Engineer: A methionine juts from a loop of our target, the bacterial biotin carboxyl carrier protein of acetyl-CoA carboxylase.

The target sequence is: MNLKEIKEILELLKGSDVTELEVARGDNRLKVRRGSVAEVRPAAAAPPPPPPAPAKEAAPKPNVKEIVSPIVGTFYRAPAPDAAPFVEVGARVTKGQVLCIVEAMKIMNQIESDASGTVAAILVENAQPVAYGQPLFHIALD

The starting 86-residue minibinder is: GPPEYRELTPRERLVQRLIMDMIGEMHDLIQAADAVLSQRTFERILARFLKRVPKRDRAEFRENMELNLAAMNAHHRREAAARAAQ

The two are predicted to dock like this:
């Protein structure tokens, strides 16, 4: 999702009346609306017992670490148009190794691996927009 | 050796630092409160950072931070929902 689409979505929500965005209509924004997701904050936390399942297993996550984008921007696999990609699927990487760039406001932000292992997947194509928290890589941990 | 990376100009480096610093501050607040960041709090933070952003970059900086706010809040809501299922 690119910056423009995100902005349009915000405009849509404002008009659709489904969100609690604080467009401060009426008296205040507090109780303006009961959208879908926004409404969960108060009550939902309690009921479905979380963890009903102390269950049998808090199964350990698979041996894969997700590397996510820390900002909204544009994803690039290489430091320049004519350069080789920083990494490819199957590449061995170490913690701190640069994996890609996310460009915001024409600033090239290097995204580093926070784990050592092997690149199992690259989840975004070059030059595509990315959002905060969007998965970019899967690193198969040692 | 690693590829030669184009050096950012001092202005670009300043803006990069401000972007990451503001996102970090918003992240820390969301984590500490375990709650989405309100527009009011966002505007207070933004006003502080905009004073340091070069004047011609301010409009784009605000737009970028508004998009990050929306994405960070959406991300937090998804994380909180997932955690509630654990």
């Amino acid at each position: 999702m690119n910056l423009k689409e995100i902005k349009e979505i915000l405009e849509l929500l404002k008009g659709s009346d489904v969100t609690e965005l604080e467009v401060a209509r009426g008296d205040n924004r507090l109780k303006v609306r009961r959208g879908s997701v926004a409404e969960v904050r108060p009550a939902a936390a309690a009921p479905p017992p979380p963890p009903p399942a102390p269950a049998k297993e808090a199964a350990p996550k698979p041996n894969v670490k997700e590397i996510v984008s820390p900002i909204v921007g544009t994803f690039y696999r290489a430091p320049a148009p004519d350069a080789a990609p920083f990494v490819e699927v199957g590449a061995r990487v170490t913690k701190g190794q640069v994996l890609c760039i996310v460009e915001a406001m024409k600033i090239m932000n290097q995204i580093e691996s926070d784990a050592s292992g092997t690149v199992a997947a690259i989840l975004v194509e070059n030059a595509q927009p990315v959002a905060y928290g969007q998965p970019l890589f899967h690193i198969a941990l040692d | 050796g690693p590829p030669e990376y184009r050096e950012l100009t001092p202005r670009e480096r300043l803006v990069q630092r401000l972007i990451m610093d503001m996102i970090g501050e918003m992240h820390d607040l969301i984590q500490a409160a375990d709650a989405v960041l309100s527009q009011r709090t966002f505007e207070r933070i933004l006003a502080r950072f905009l004073k340091r952003v070069p004047k011609r970059d301010r409009a784009e900086f605000r737009e970028n931070m508004e998009l990050n706010l929306a994405a960070m809040n959406a991300h937090h809501r998804r994380e909180a929902a997932a955690r509630a299922a654990q």

Analyst: That is the target's Met105, which lies against the binder's first and third helices. All structures here, and the direction of every binding change, come from computation, with no measurement to confirm them.

Engineer: What does M72I do in the binder's third helix?

Analyst: Met72 rests against the target's Tyr132. The prediction is essentially unchanged, so methionine stays. Isoleucine reaches the same ring, though the pose shifts and binder Tyr5 loses target Ile101.

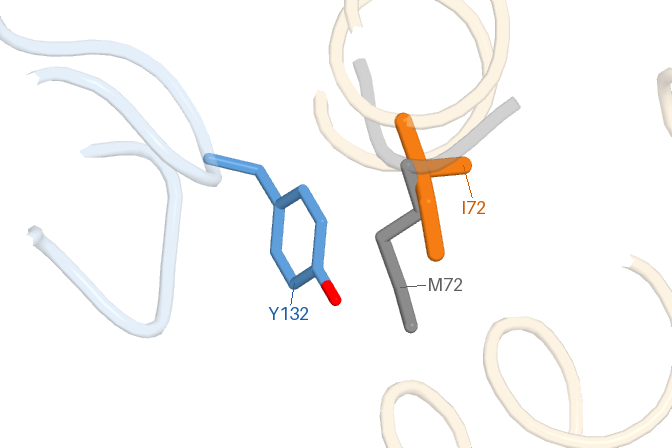
M72I beside target Tyr132, with the old side chain gray, the new one orange and target residues blue. Only one of the repeated predictions is pictured each time, with dashes for its possible hydrogen bonds; some don't hold up in repeat predictions, and the text doesn't count them.

Engineer: What about N68V with Q86W?

Analyst: Binder Asn68 touches target Val72 and hydrogen-bonds to its backbone, while the terminal Gln86 grazes target Pro51. The pair is strongly disfavored by the calculation. No reliable pose emerges. Valine cannot make that hydrogen bond, a plausible cause, but tryptophan may contribute.

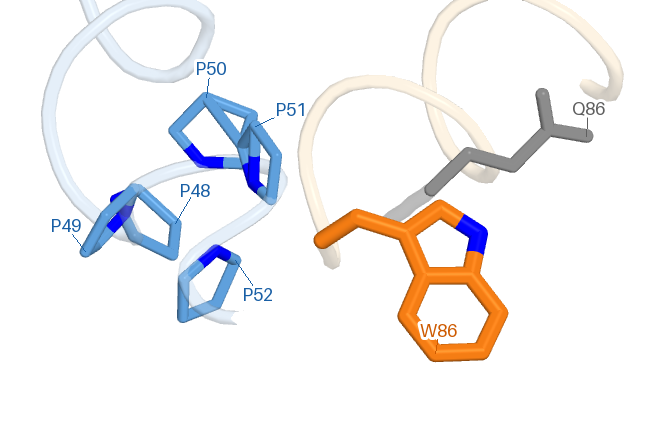
Q86W laid onto the earlier pose, near target Pro48 through Pro52.

Engineer: And E12L with Q39E?

Analyst: Glu12, in the first helix, leans on target Ile107; Gln39, in the second, has no lasting target contact. This round comes out about level, and neither is kept. Leucine only brushes Ile107, Glu39 stays uninvolved, and binder Tyr5 slips off target Pro79 and Ile101. Extra hydrophobicity apparently offers little without close packing.

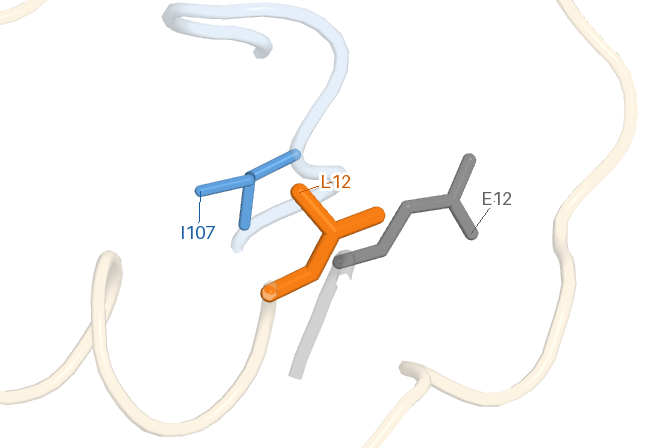
E12L beside target Ile107.

Engineer: How do I19L and N64L fare together?

Analyst: Ile19 and Asn64 meet target Met105 from the first and third helices. The pair is predicted to boost binding and becomes the running best. Both leucines keep Met105 in a shifted pose, with Leu19 adding target Ile71 and Leu64 adding target Ala104. A more nonpolar surround probably suits the methionine, though neither replacement can be credited alone.

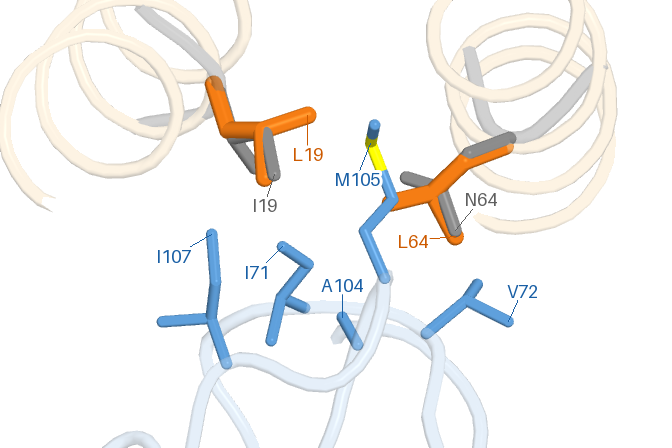
N64L and I19L, with the old binder laid onto the new pose, near target Ile71, Val72, Ala104, Met105 and Ile107.

Engineer: What happens with E4R in the binder's opening loop?

Analyst: Glu4 skims target Pro79, Ala80 and Pro81. Arginine comes out ahead in the prediction and is carried forward. As the pose adjusts, it settles against Ala80 and forms a salt bridge with target Asp82. Putting a positive charge near that aspartate likely explains the gain.

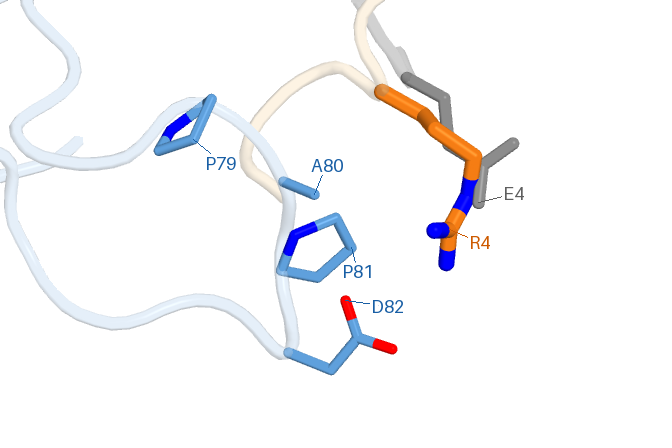
E4R, with the old binder laid onto the new pose, beside target Pro79 through Asp82.

Engineer: And N68D?

Analyst: Asn68 still holds target Val72 through packing and a backbone hydrogen bond. The replacement is predicted to diminish binding, so it is dropped. Aspartate retains both interactions and adds target Ile71 in a shifted pose. Sheltering a charge among nonpolar residues may cost more than the neutral amide does.

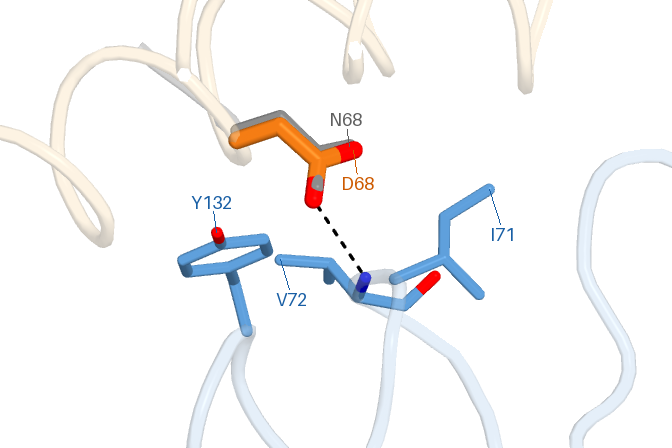
N68D, with the old binder laid onto the new pose, near target Ile71, Val72 and Tyr132.

Engineer: What comes of E12D with M72Y?

Analyst: Glu12 now only grazes target Ile107, and Met72 lies on target Tyr132. The variant falls far behind in the prediction and is discarded. It has no dependable pose to inspect. A bulky ring might crowd Tyr132, or aspartate might weaken the first helix; the effects cannot be separated.

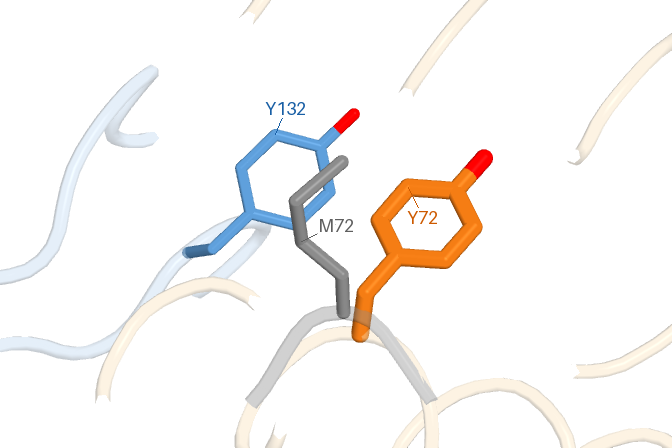
M72Y laid onto the earlier pose, beside target Tyr132.

Engineer: What about V15I in the first helix?

Analyst: Val15 contacts target Met105 and Ile107. Isoleucine is favored by the calculation and joins the running best. It keeps those partners, while the pose moves and binder Met20 trades target Pro70 for Ile71. The gain could reflect that repositioning as much as the extra carbon.

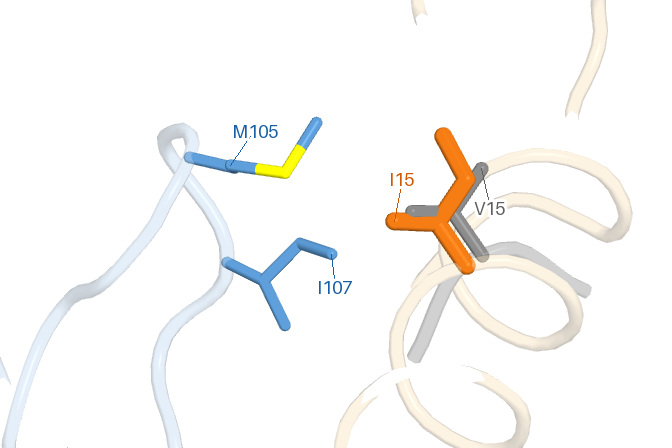
V15I beside target Met105 and Ile107.

Engineer: How does L64I compare?

Analyst: Leu64 at this point spans target Val72, Ala104 and Met105. The calculation disfavors isoleucine, so leucine remains. Ile64 retains only Met105, although binder Met20 regains target Pro70. Branching nearer the backbone seems to limit its reach across this patch.

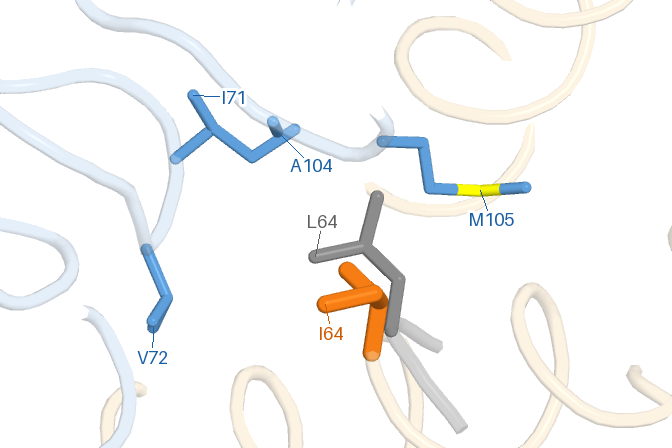
L64I near target Ile71, Val72, Ala104 and Met105.

Engineer: And H75S, farther along the third helix?

Analyst: His75 sits against target Tyr132. Predicted binding diminishes, and histidine is retained. Serine makes no persistent target contact, presumably being too short to replace the ring.

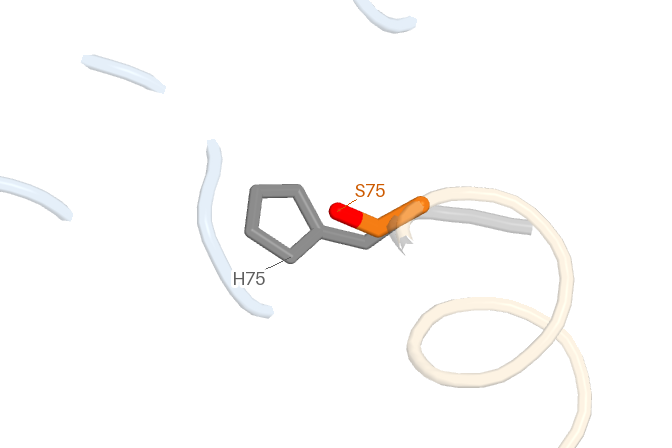
H75S, with the old binder laid onto the new pose and no target residue close enough to draw.

Engineer: What does M72L give?

Analyst: Met72 is still packed against target Tyr132. Leucine comes out behind in the prediction and is set aside. It touches the same ring, and binder His27 gains packing there too. The contacts do not explain the loss, especially as isoleucine was neutral earlier.

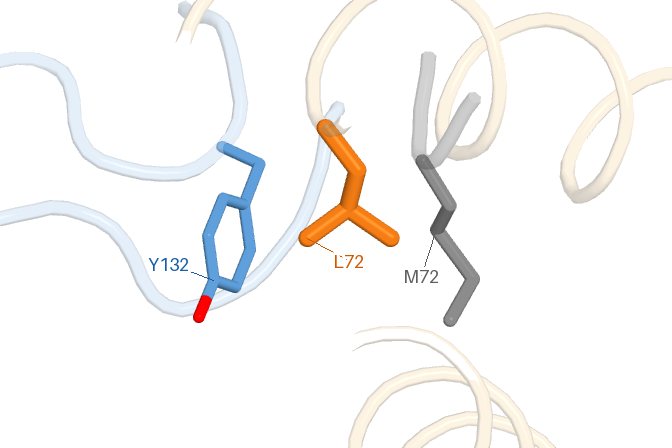
M72L beside target Tyr132.

Engineer: And L67I, also in the third helix?

Analyst: Leu67 rests on target Val72. This replacement is disfavored by the calculation, leaving the running best as it is. Isoleucine keeps Val72, but binder Leu64 loses it, while binder Met20 picks up target Pro70. The altered branching may disturb neighboring packing.

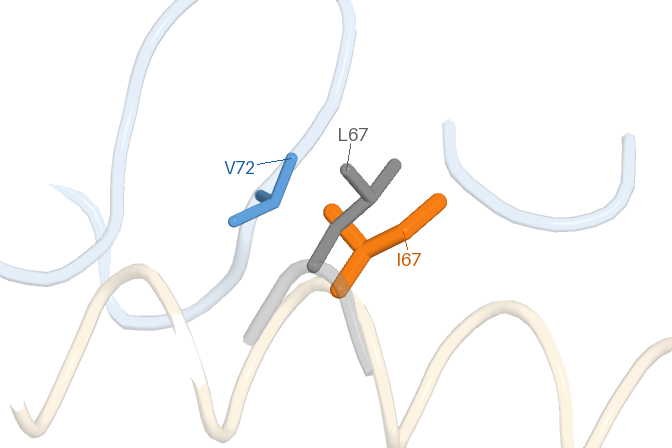
L67I beside target Val72.

Engineer: What about P3W with N68Y?

Analyst: Pro3, in the opening loop, nestles against target Tyr76 and Met108; Asn68 makes its hydrogen bond to target Val72. Together they are predicted to diminish binding sharply, and neither stays. The complex cannot be placed with confidence. Either large ring could be responsible, though every variant lacking Asn68 has fared worse.

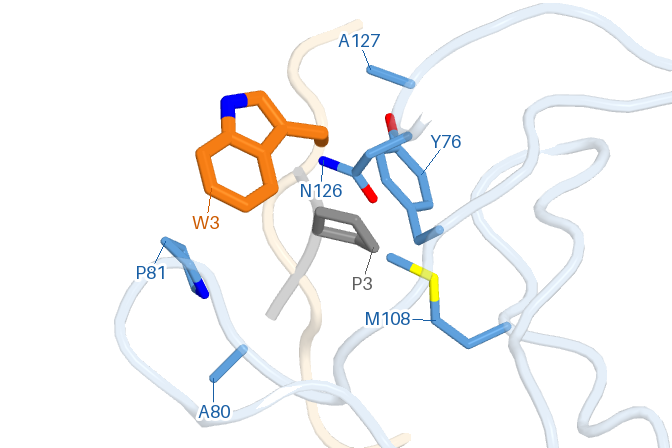
P3W near target Tyr76, Ala80, Pro81, Met108, Asn126 and Ala127.

Engineer: How does A71S fare?

Analyst: Ala71, in the third helix, touches target Tyr132. The calculation favors serine, which enters the running best. Its hydroxyl hydrogen-bonds to the Tyr132 backbone, and binder His75 gains target Gly133. These gains apparently outweigh binder Leu64 and Leu67 both losing target Val72.

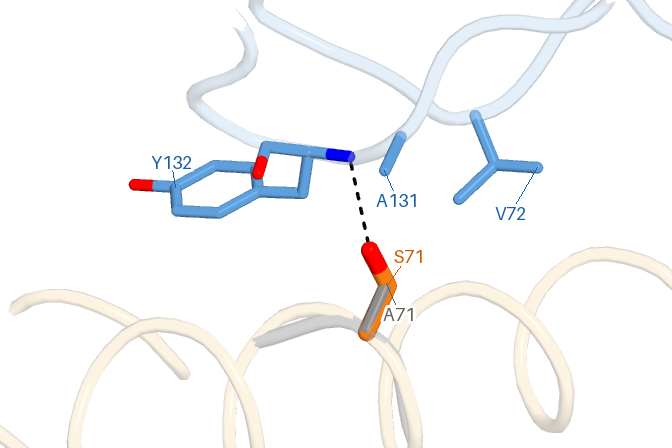
A71S, with the old binder laid onto the new pose, near target Val72, Ala131 and Tyr132.

Engineer: And Q16E in the first helix?

Analyst: Gln16 lies along target Ile107 and hydrogen-bonds to target Asn109. The prediction puts glutamate behind, so glutamine stays. The packing survives but the hydrogen bond disappears, perhaps because a carboxylate cannot donate one as the amide can.

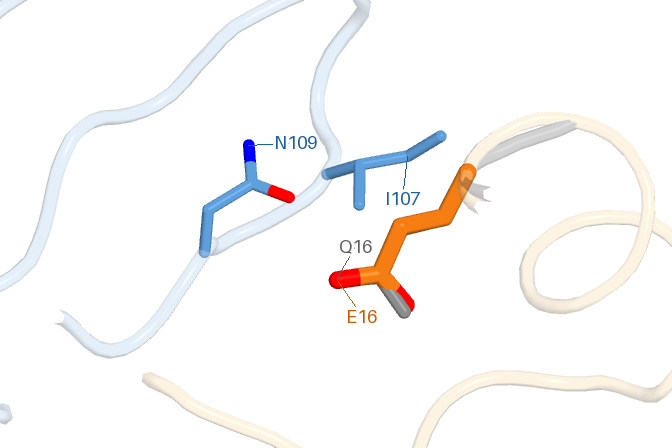
Q16E, with the old binder laid onto the new pose, beside target Ile107 and Asn109.

Engineer: What does the reversal I15V do?

Analyst: Ile15 touches target Met105 and Ile107. Predicted binding is about the same, and isoleucine is kept. Valine preserves both contacts, although binder Glu12 loses Ile107. Isoleucine's earlier advantage therefore seems small or dependent on the surrounding design.

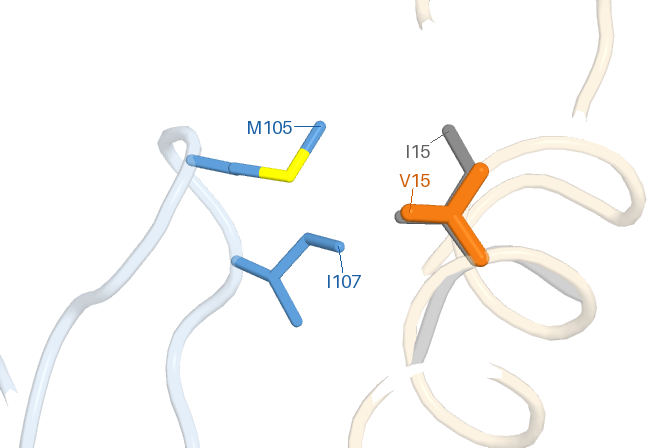
I15V beside target Met105 and Ile107.

Engineer: Which design is best overall?

Analyst: The one carrying E4R, V15I, I19L, N64L and A71S. It comes out far ahead of the start in the prediction, with a confidently modelled interface.

Its sequence is: GPPRYRELTPRERLIQRLLMDMIGEMHDLIQAADAVLSQRTFERILARFLKRVPKRDRAEFRELMELNLASMNAHHRREAAARAAQ

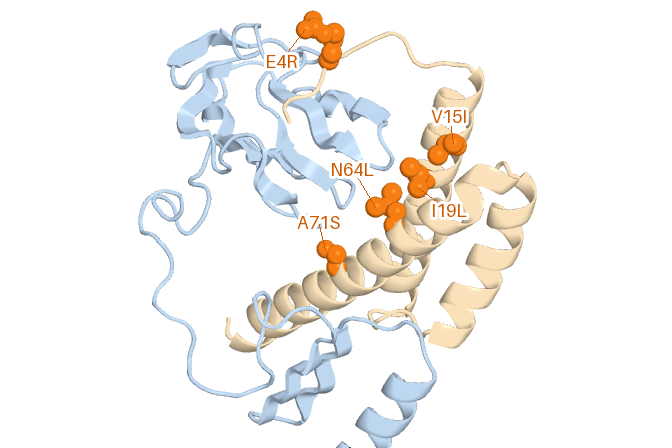
The final complex, with the target pale blue, the binder pale orange and side chains that differ from the start as orange spheres.

Engineer: What does this target want from a binder?

Analyst: The predictions favor a nonpolar surround for target Met105, Ile107 and Ile71: isoleucine or valine at binder position 15, and leucines at 19 and 64, supported by Met20, Ile23 and Phe61. Around target Tyr132, they favor keeping binder Met72 and His75, with His27 supplying a hydrogen bond.

They also favor neutral polar groups at specific sites: binder Gln16 for target Asn109, and Asn68 and Ser71 for the backbones of target Val72 and Tyr132. In the binder's opening loop, Pro3 and Tyr5 cover target Met108, and Arg4 provides a positive partner for target Asp82.

They argue against acidic residues at binder positions 16 and 68, isoleucine at 64 or 67, leucine at 72 and shortening 75 to serine. Large aromatics at 3, 68, 72 and 86 look risky too, though each appears only alongside another replacement.